User: Which surface of the bacterial UPF0102 protein XF_0554 does this 94-residue minibinder cover?

Target: MLNRRECGAAVEVAARRHLERAGLRWLASNVCFRGGELDLVMYDVMSVVFVEVRYRQQENHGSAAQSVDRRKRRKLVMAAQLFLQRHPFLAQVPCRFDVVEGAGRPLQLHWIRDAFRLDDC

Starting binder: GNEEGKKLIKIINKVLSKELAKMSLDQQKKLRKKFLKKINELGAELVAIEKDKDMDKKEKKKEKEKLLAQVFENLFMATLANQFVKKMEKALNQ

Predicted complex (target, then binder):
Amino acid sequence: MLNRRECGAAVEVAARRHLERAGLRWLASNVCFRGGELDLVMYDVMSVVFVEVRYRQQENHGSAAQSVDRRKRRKLVMAAQLFLQRHPFLAQVPCRFDVVEGAGRPLQLHWIRDAFRLDDC
Amino acid sequence: GNEEGKKLIKIINKVLSKELAKMSLDQQKKLRKKFLKKINELGAELVAIEKDKDMDKKEKKKEKEKLLAQVFENLFMATLANQFVKKMEKALNQ
């Protein structure tokens, strides 16, 4: 029996596998800071990719508020900034935020590349 | 910590930039590839540690942090080498 936490963990595993099949490399998962969390930190050739993973009951492809709302974006940007402060070698390395949204049964993944930037807040 | 990292970045930037400036385009590309290859190797080590059921959690975290630091160092060096490659390609109209 899967509860909400177990379902979210399963979507994160599926998202990571999806991104790995596309050529991205996993660096870290569930990196926590005060006020925010980074679901996945990936590497895509010369770039660090912060990935927000979402699960929705909505099964409609092509419609979607795939964008992360402003409050959540602020938390993600803050967490990413703290991550970058922890790792000064990344200061000159490009980074971006991607979103992977899982929906439906069977689970379908929708990957939104470059969903927002570090300076969008 | 953070100040030590910033000092190391400045040293690596200075030394590596001087060496890259002396290199041909082919040499610059090979060095970039070397750094990227090292990142791939470190990534495989990260996965291996993640899967290691015998390693205690505290030691796992410590080893992962050590490997990530090396990943980021090599990513910085690859980024710097790439800047030199792009500059040289523009100069040679490649």
């Amino acid at each position: 029996m899967l509860n909400r936490r177990e379902c979210g963990a399963a979507v994160e595993v599926a998202a990571r596998r999806h991104l790995e099949r596309a050529g991205l490399r996993w660096l870290a998962s569930n990196v926590c800071f005060r006020g925010g969390e980074l679901d996945l930190v990936m590497y895509d050739v010369m770039s660090v990719v912060f990935v927000e993973v979402r699960y929705r009951q909505q099964e409609n492809h092509g419609s979607a508020a795939q964008s992360v709302d402003r409050r959540k974006r602020r938390k993600l940007v803050m967490a990413a900034q703290l991550f970058l402060q922890r790792h000064p070698f990344l200061a000159q390395v490009p980074c971006r935020f991607d979103v992977v949204e899982g929906a439906g049964r069977p689970l379908q993944l929708h990957w939104i590349r470059d969903a927002f930037r570090l300076d969008d807040c | 910590g953070n100040e030590e990292g910033k000092k190391l970045i400045k040293i690596i930037n200075k030394v590596l930039s001087k060496e890259l400036a002396k290199m041909s385009l082919d040499q610059q590309k090979k060095l970039r590839k070397k750094f990227l290859k090292k990142i791939n190797e470190l990534g495989a080590e990260l996965v291996a540690i993640e899967k290691d059921k015998d390693m205690d959690k505290k030691e796992k975290k410590k080893e992962k942090e050590k490997l990530l630091a090396q990943v980021f160092e090599n990513l910085f060096m690859a980024t710097l080498a790439n800047q030199f490659v792009k500059k040289m390609e523009k100069a040679l109209n490649q």

Model: Its three helices cover a largely hydrophobic surface. Helix 1 lies against target P88 and F89, helix 2 runs past target M46, Y43, R25, W26 and R16, and helix 3 spans both regions, also reaching target L27 and V93. The structures and outcomes here are all computed predictions, with no affinity measurements behind them.

User: How does L46K+L75R compare with the start?

Model: It ranks far lower, so the start remains the incumbent. Binder L75, in helix 3, originally rests against target Y43 and V93, while binder L46, in helix 2, grazes target W26 and L27. The variant has no reliable predicted placement. Charges probably suit these hydrophobic surroundings poorly, though neither substitution can be blamed alone.

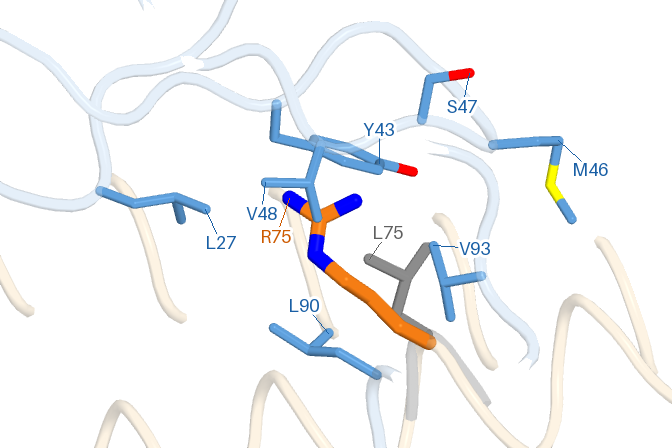
L75R overlaid on the earlier pose near target Y43 and V93, with the old side chain gray, the new one orange and target residues blue. Dashes in these pictures mark polar contacts in a single prediction; the text goes by what most predictions agree on, which may be fewer bonds.

User: What about N2V+F72G?

Model: This variant ranks higher and becomes the incumbent. In helix 1, N2 only brushes the target, whereas valine sits against target R86 and P88. In helix 3, glycine gives up the ring's packing on target F83, H87 and L90. Elsewhere, binder I9, N40 and L46 gain contacts, while binder L75 loses target Y43. Removing the ring may let the helices settle differently, but the valine could also explain the gain.

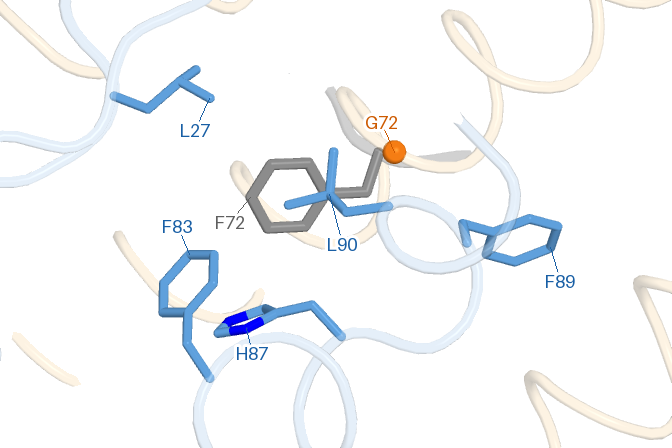
F72G beside target F83, H87 and L90.

User: What does L8M do?

Model: It ranks about level and is not kept. Leucine and methionine both touch target F89 from helix 1, so one hydrophobic side chain seems to stand in for the other. A new hydrogen bond from binder E65 to target H87 brings no evident benefit.

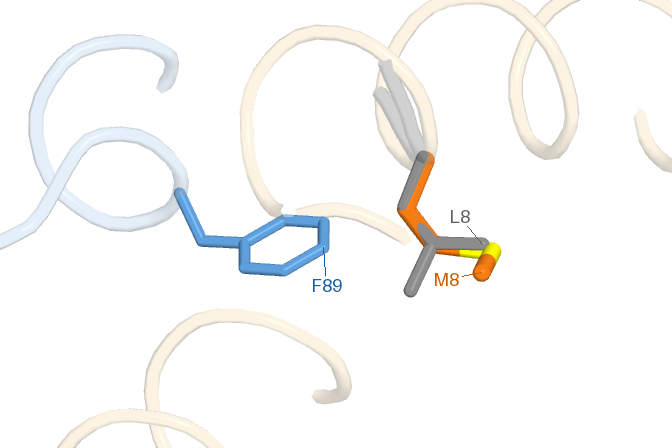
L8M next to target F89.

User: And E50Y+F76L?

Model: The pair is expected to hurt greatly and is dropped. Tyrosine at 50, in helix 2, still lies against target W26 but loses glutamate's salt bridge to target R16. Leucine at 76, in helix 3, still meets target F89 and Q92. The lost charge pair, the lost ring or both could be responsible.

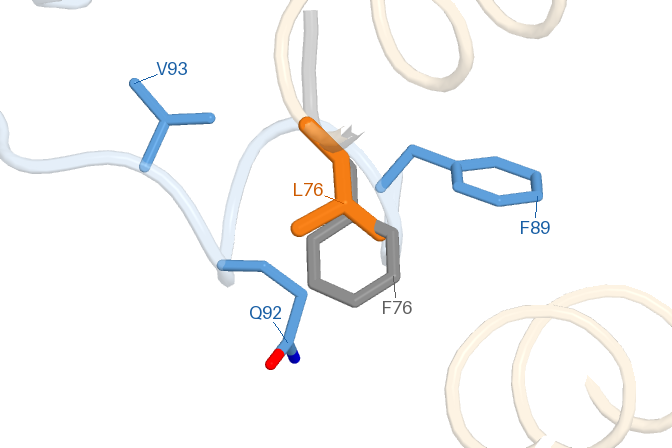
F76L near target F89, Q92 and V93.

User: Where does A78F+N82W stand?

Model: It ranks far below the incumbent and is set aside. Both helix 3 positions originally lie by target M46. The new phenylalanine reaches target V45 and the tryptophan stays on target M46, but binder R32 and L36 lose that methionine. The large rings may crowd out helix 2.

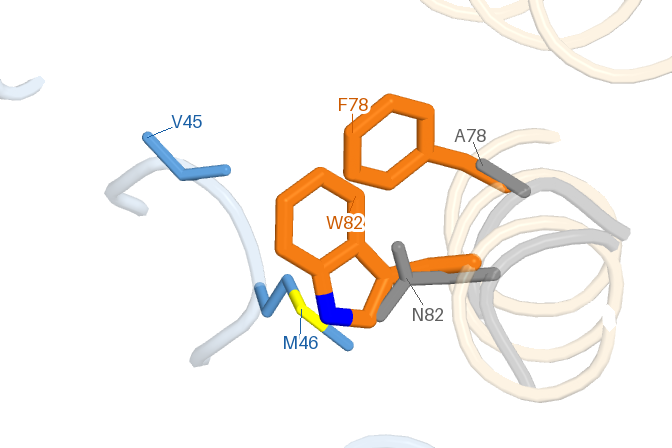
A78F+N82W beside target V45 and M46.

User: How does F76L fare alone?

Model: It ranks lower, and F76 stays. Leucine keeps target F89 and Q92, and binder E65 gains a hydrogen bond to target H87, so the contacts do not explain the drop, though a broad ring may fit target F89 better than leucine does. The fall is smaller than with E50Y+F76L, suggesting that E50Y adds its own cost.

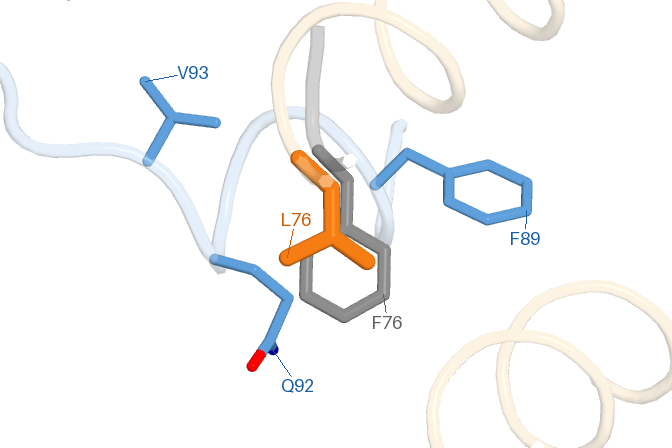
F76L alone, with target F89, Q92 and V93.

User: What happens with L8M+N40D?

Model: The ranking is essentially unchanged, so the incumbent stays. Methionine again touches target F89. In helix 2, position 40 exchanges a hydrogen bond to target Y43 for a salt bridge with target R25, plausibly an even trade.

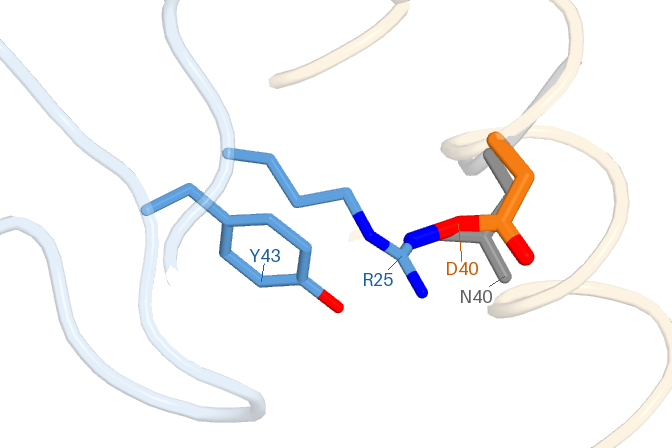
N40D with target R25 and Y43.

User: And I9W?

Model: It is expected to hurt and is not kept. Tryptophan retains isoleucine's partners, target P88, F89 and Q92, but binder L8 and I12 lose target F89. Its bulk may lift helix 1 away.

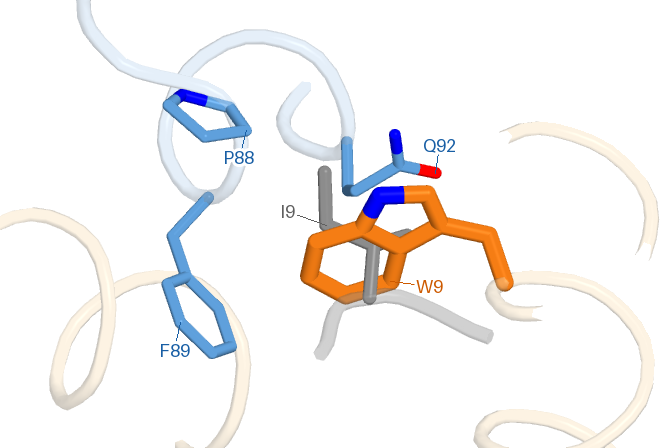
I9W near target P88, F89 and Q92, with the old binder overlaid on the new pose.

User: Where does L46S+L75G rank?

Model: Far lower, leaving the incumbent in place. Binder L46 rests on target L27, and binder L75 on target M46 and V93. With both shortened, the binder cannot be placed confidently. Lost hydrophobic bulk is a likely cause, though the two effects are not separated.

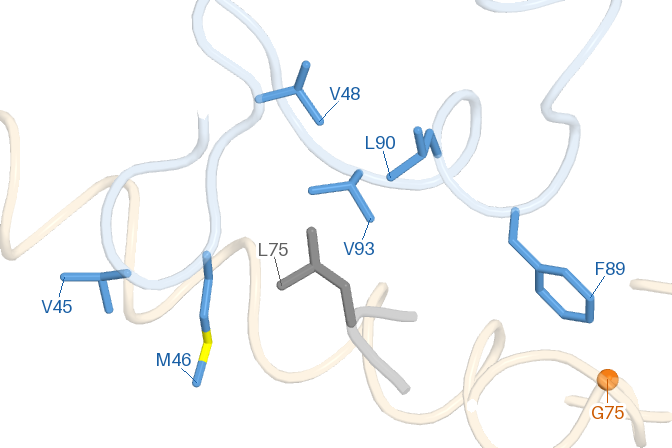
L75G overlaid on the earlier pose near target M46, L90 and V93.

User: What does A69W do?

Model: It ranks about the same and is not adopted. Alanine in helix 3 hardly reaches target F89, whereas tryptophan lies against target P88 and F89 and hydrogen-bonds to the backbone of target R86. These contacts leave the lack of gain unexplained.

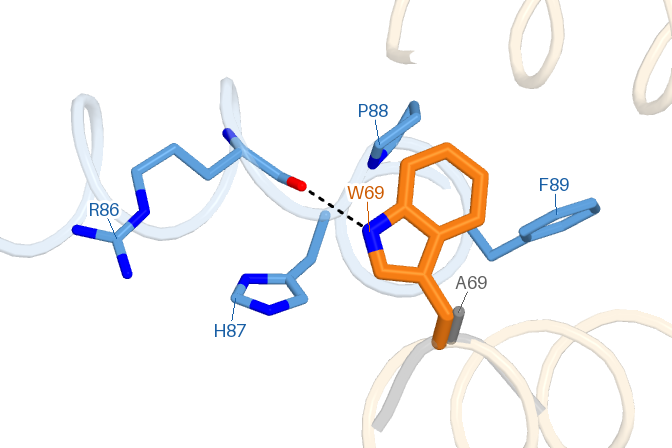
A69W beside target R86, P88 and F89.

User: How about F76N?

Model: This substitution is expected to hurt greatly, so F76 stays. Asparagine keeps contact with target F89 but loses target Q92. Phenylalanine outranks leucine, and asparagine falls further, suggesting that both size and hydrophobicity matter here.

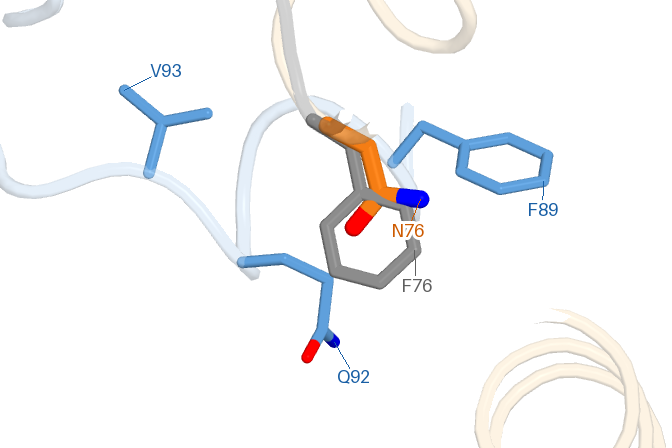
F76N near target F89, Q92 and V93.

User: And N13R+K64M?

Model: The pair ranks higher and is carried forward. Neither original residue touches the target consistently. Arginine now hydrogen-bonds from helix 1 to target Q92, and methionine in helix 3 rests on target W26, which binder V47 also reaches. Longer polar reach and better coverage of the ring may both contribute.

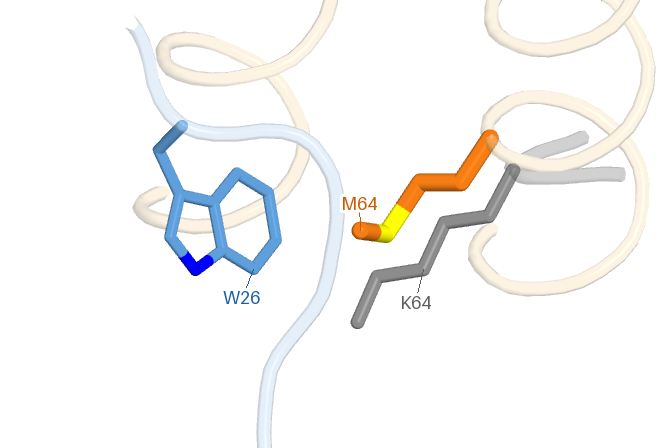
K64M next to target W26.

User: What comes of L36Q?

Model: It roughly ties with the incumbent and is not kept. Leucine in helix 2 touches target V45 and M46, while glutamine keeps only the latter. The position appears to tolerate a polar tip.

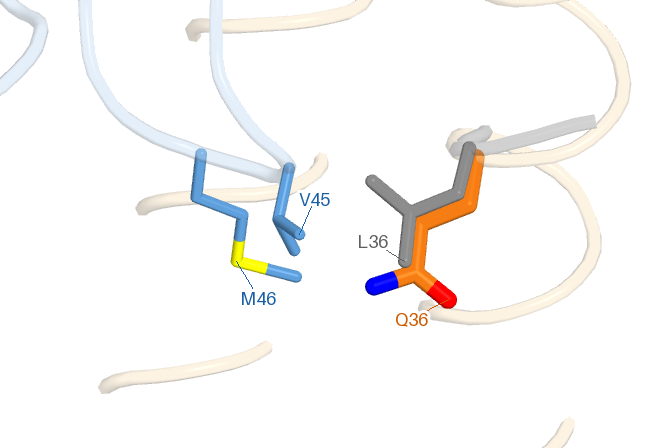
L36Q beside target V45 and M46.

User: How does L8D fare?

Model: It is expected to be neutral, and L8 stays. Aspartate still touches target F89. With leucine, methionine and aspartate ranking alike, this contact probably contributes little.

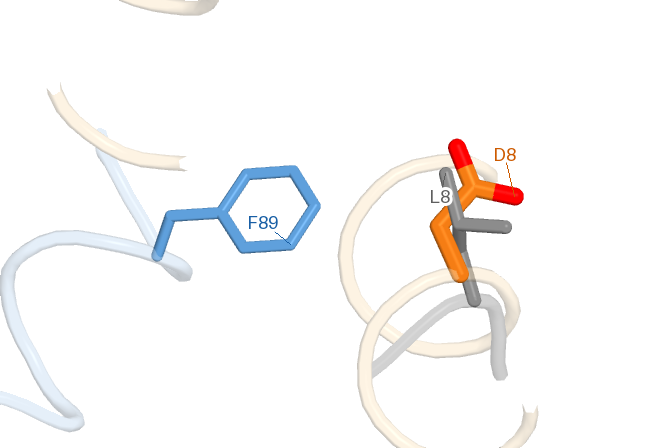
L8D next to target F89.

User: What about I39A?

Model: It is expected to help, giving a new incumbent. Alanine in helix 2 loses isoleucine's packing against target Y43 but keeps the backbone hydrogen bond to it. Binder V71 now reaches that tyrosine, while binder L75 loses target M46. The smaller side chain may let the ring settle between the helices.

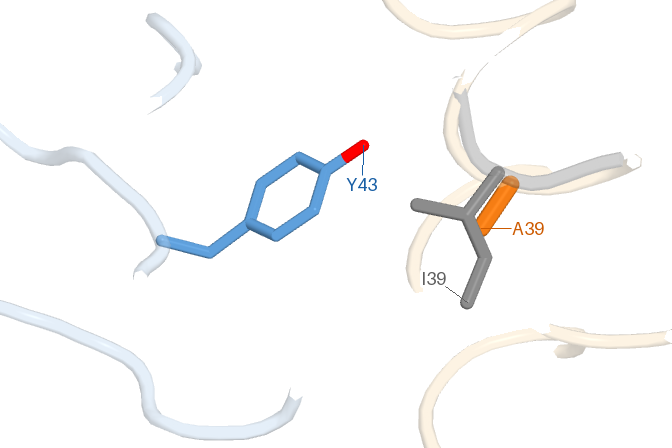
I39A beside target Y43.

User: And N40F+A78W?

Model: This variant ranks far lower and is dropped. In the incumbent, N40 hydrogen-bonds to target R25 and Y43, and binder A78 touches target M46. The variant has no dependable pose. Lost hydrogen bonds, crowding or both may be responsible.

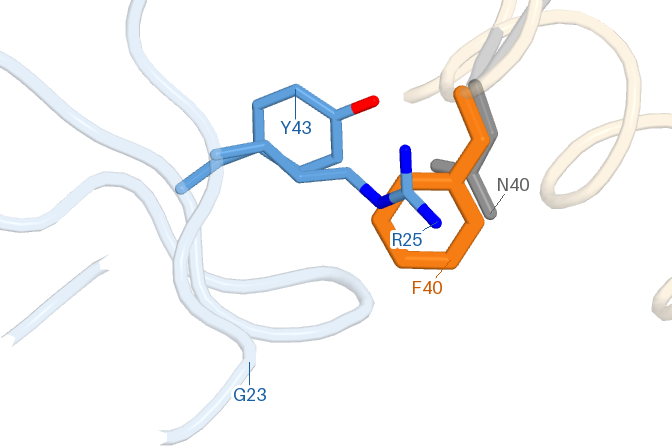
N40F overlaid on the earlier pose near target R25 and Y43.

User: How does I9L+E50R compare?

Model: It ranks about level and is not adopted. Leucine keeps target P88, F89 and Q92. Arginine replaces the salt bridge with a like charge near target R16, yet lies against both target R16 and W26. That packing may offset the repulsion, and the bridge appears dispensable in this pairing.

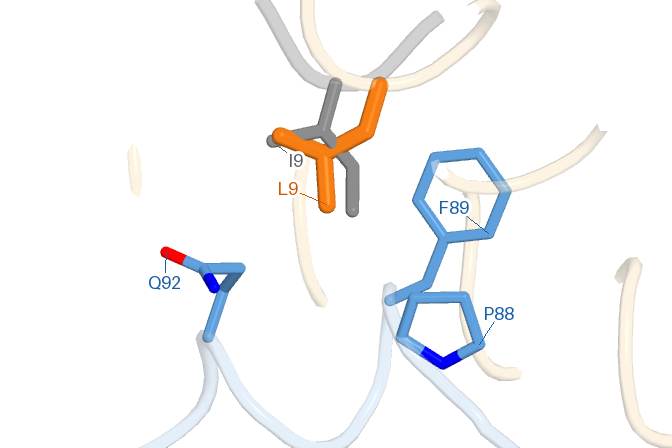
I9L near target P88, F89 and Q92.

User: What about I9R+A69G?

Model: The ranking hardly moves, so the incumbent stays. Arginine keeps isoleucine's partners and adds a hydrogen bond to the backbone of target P88, its long stem perhaps replacing the hydrophobic surface. Glycine at 69, like alanine, only grazes target F89.

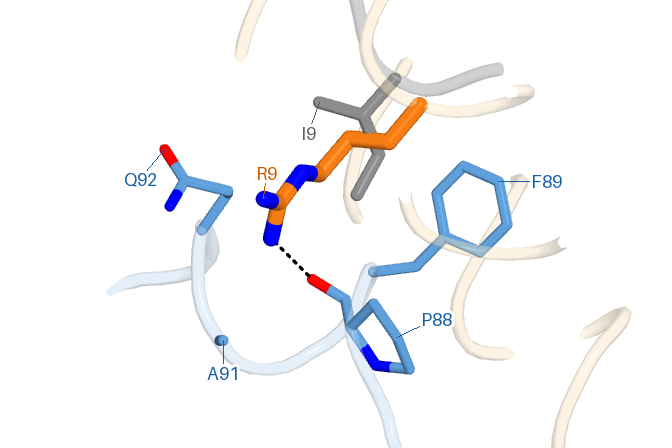
I9R near target P88, F89 and Q92.

User: Which design is best overall?

Model: The one carrying N2V+N13R+I39A+K64M+F72G, which ranks far higher than the start and has a confidently predicted interface.

Final binder: GVEEGKKLIKIIRKVLSKELAKMSLDQQKKLRKKFLKKANELGAELVAIEKDKDMDKKEKKKEMEKLLAQVGENLFMATLANQFVKKMEKALNQ

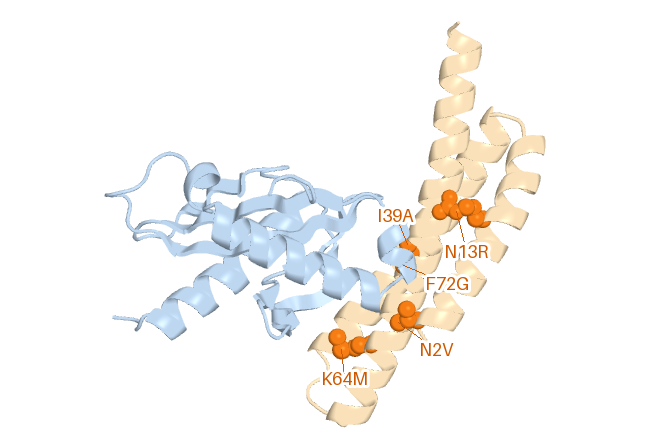
The final complex, with the target pale blue, the binder pale orange and side chains that differ from the start as orange spheres.

User: What does this target want from a binder?

Model: The predictions favor hydrophobic coverage without crowding. The clearest preferences are phenylalanine at binder 76, against target F89 and Q92, and a small residue at 39, beside target Y43. Paired substitutions support, less directly, leucines at 46 and 75, valine at 2 with glycine at 72, arginine at 13 with methionine at 64, and a polar residue at 40 facing target R25. Binder positions 8, 36 and 69 tolerate the changes tried.

The predictions disfavor tryptophan at 9, leucine or asparagine at 76, and probably tyrosine at 50. They also disfavor charging or shortening 46 and 75 together, and pairing a large ring at 78 with another at 40 or 82.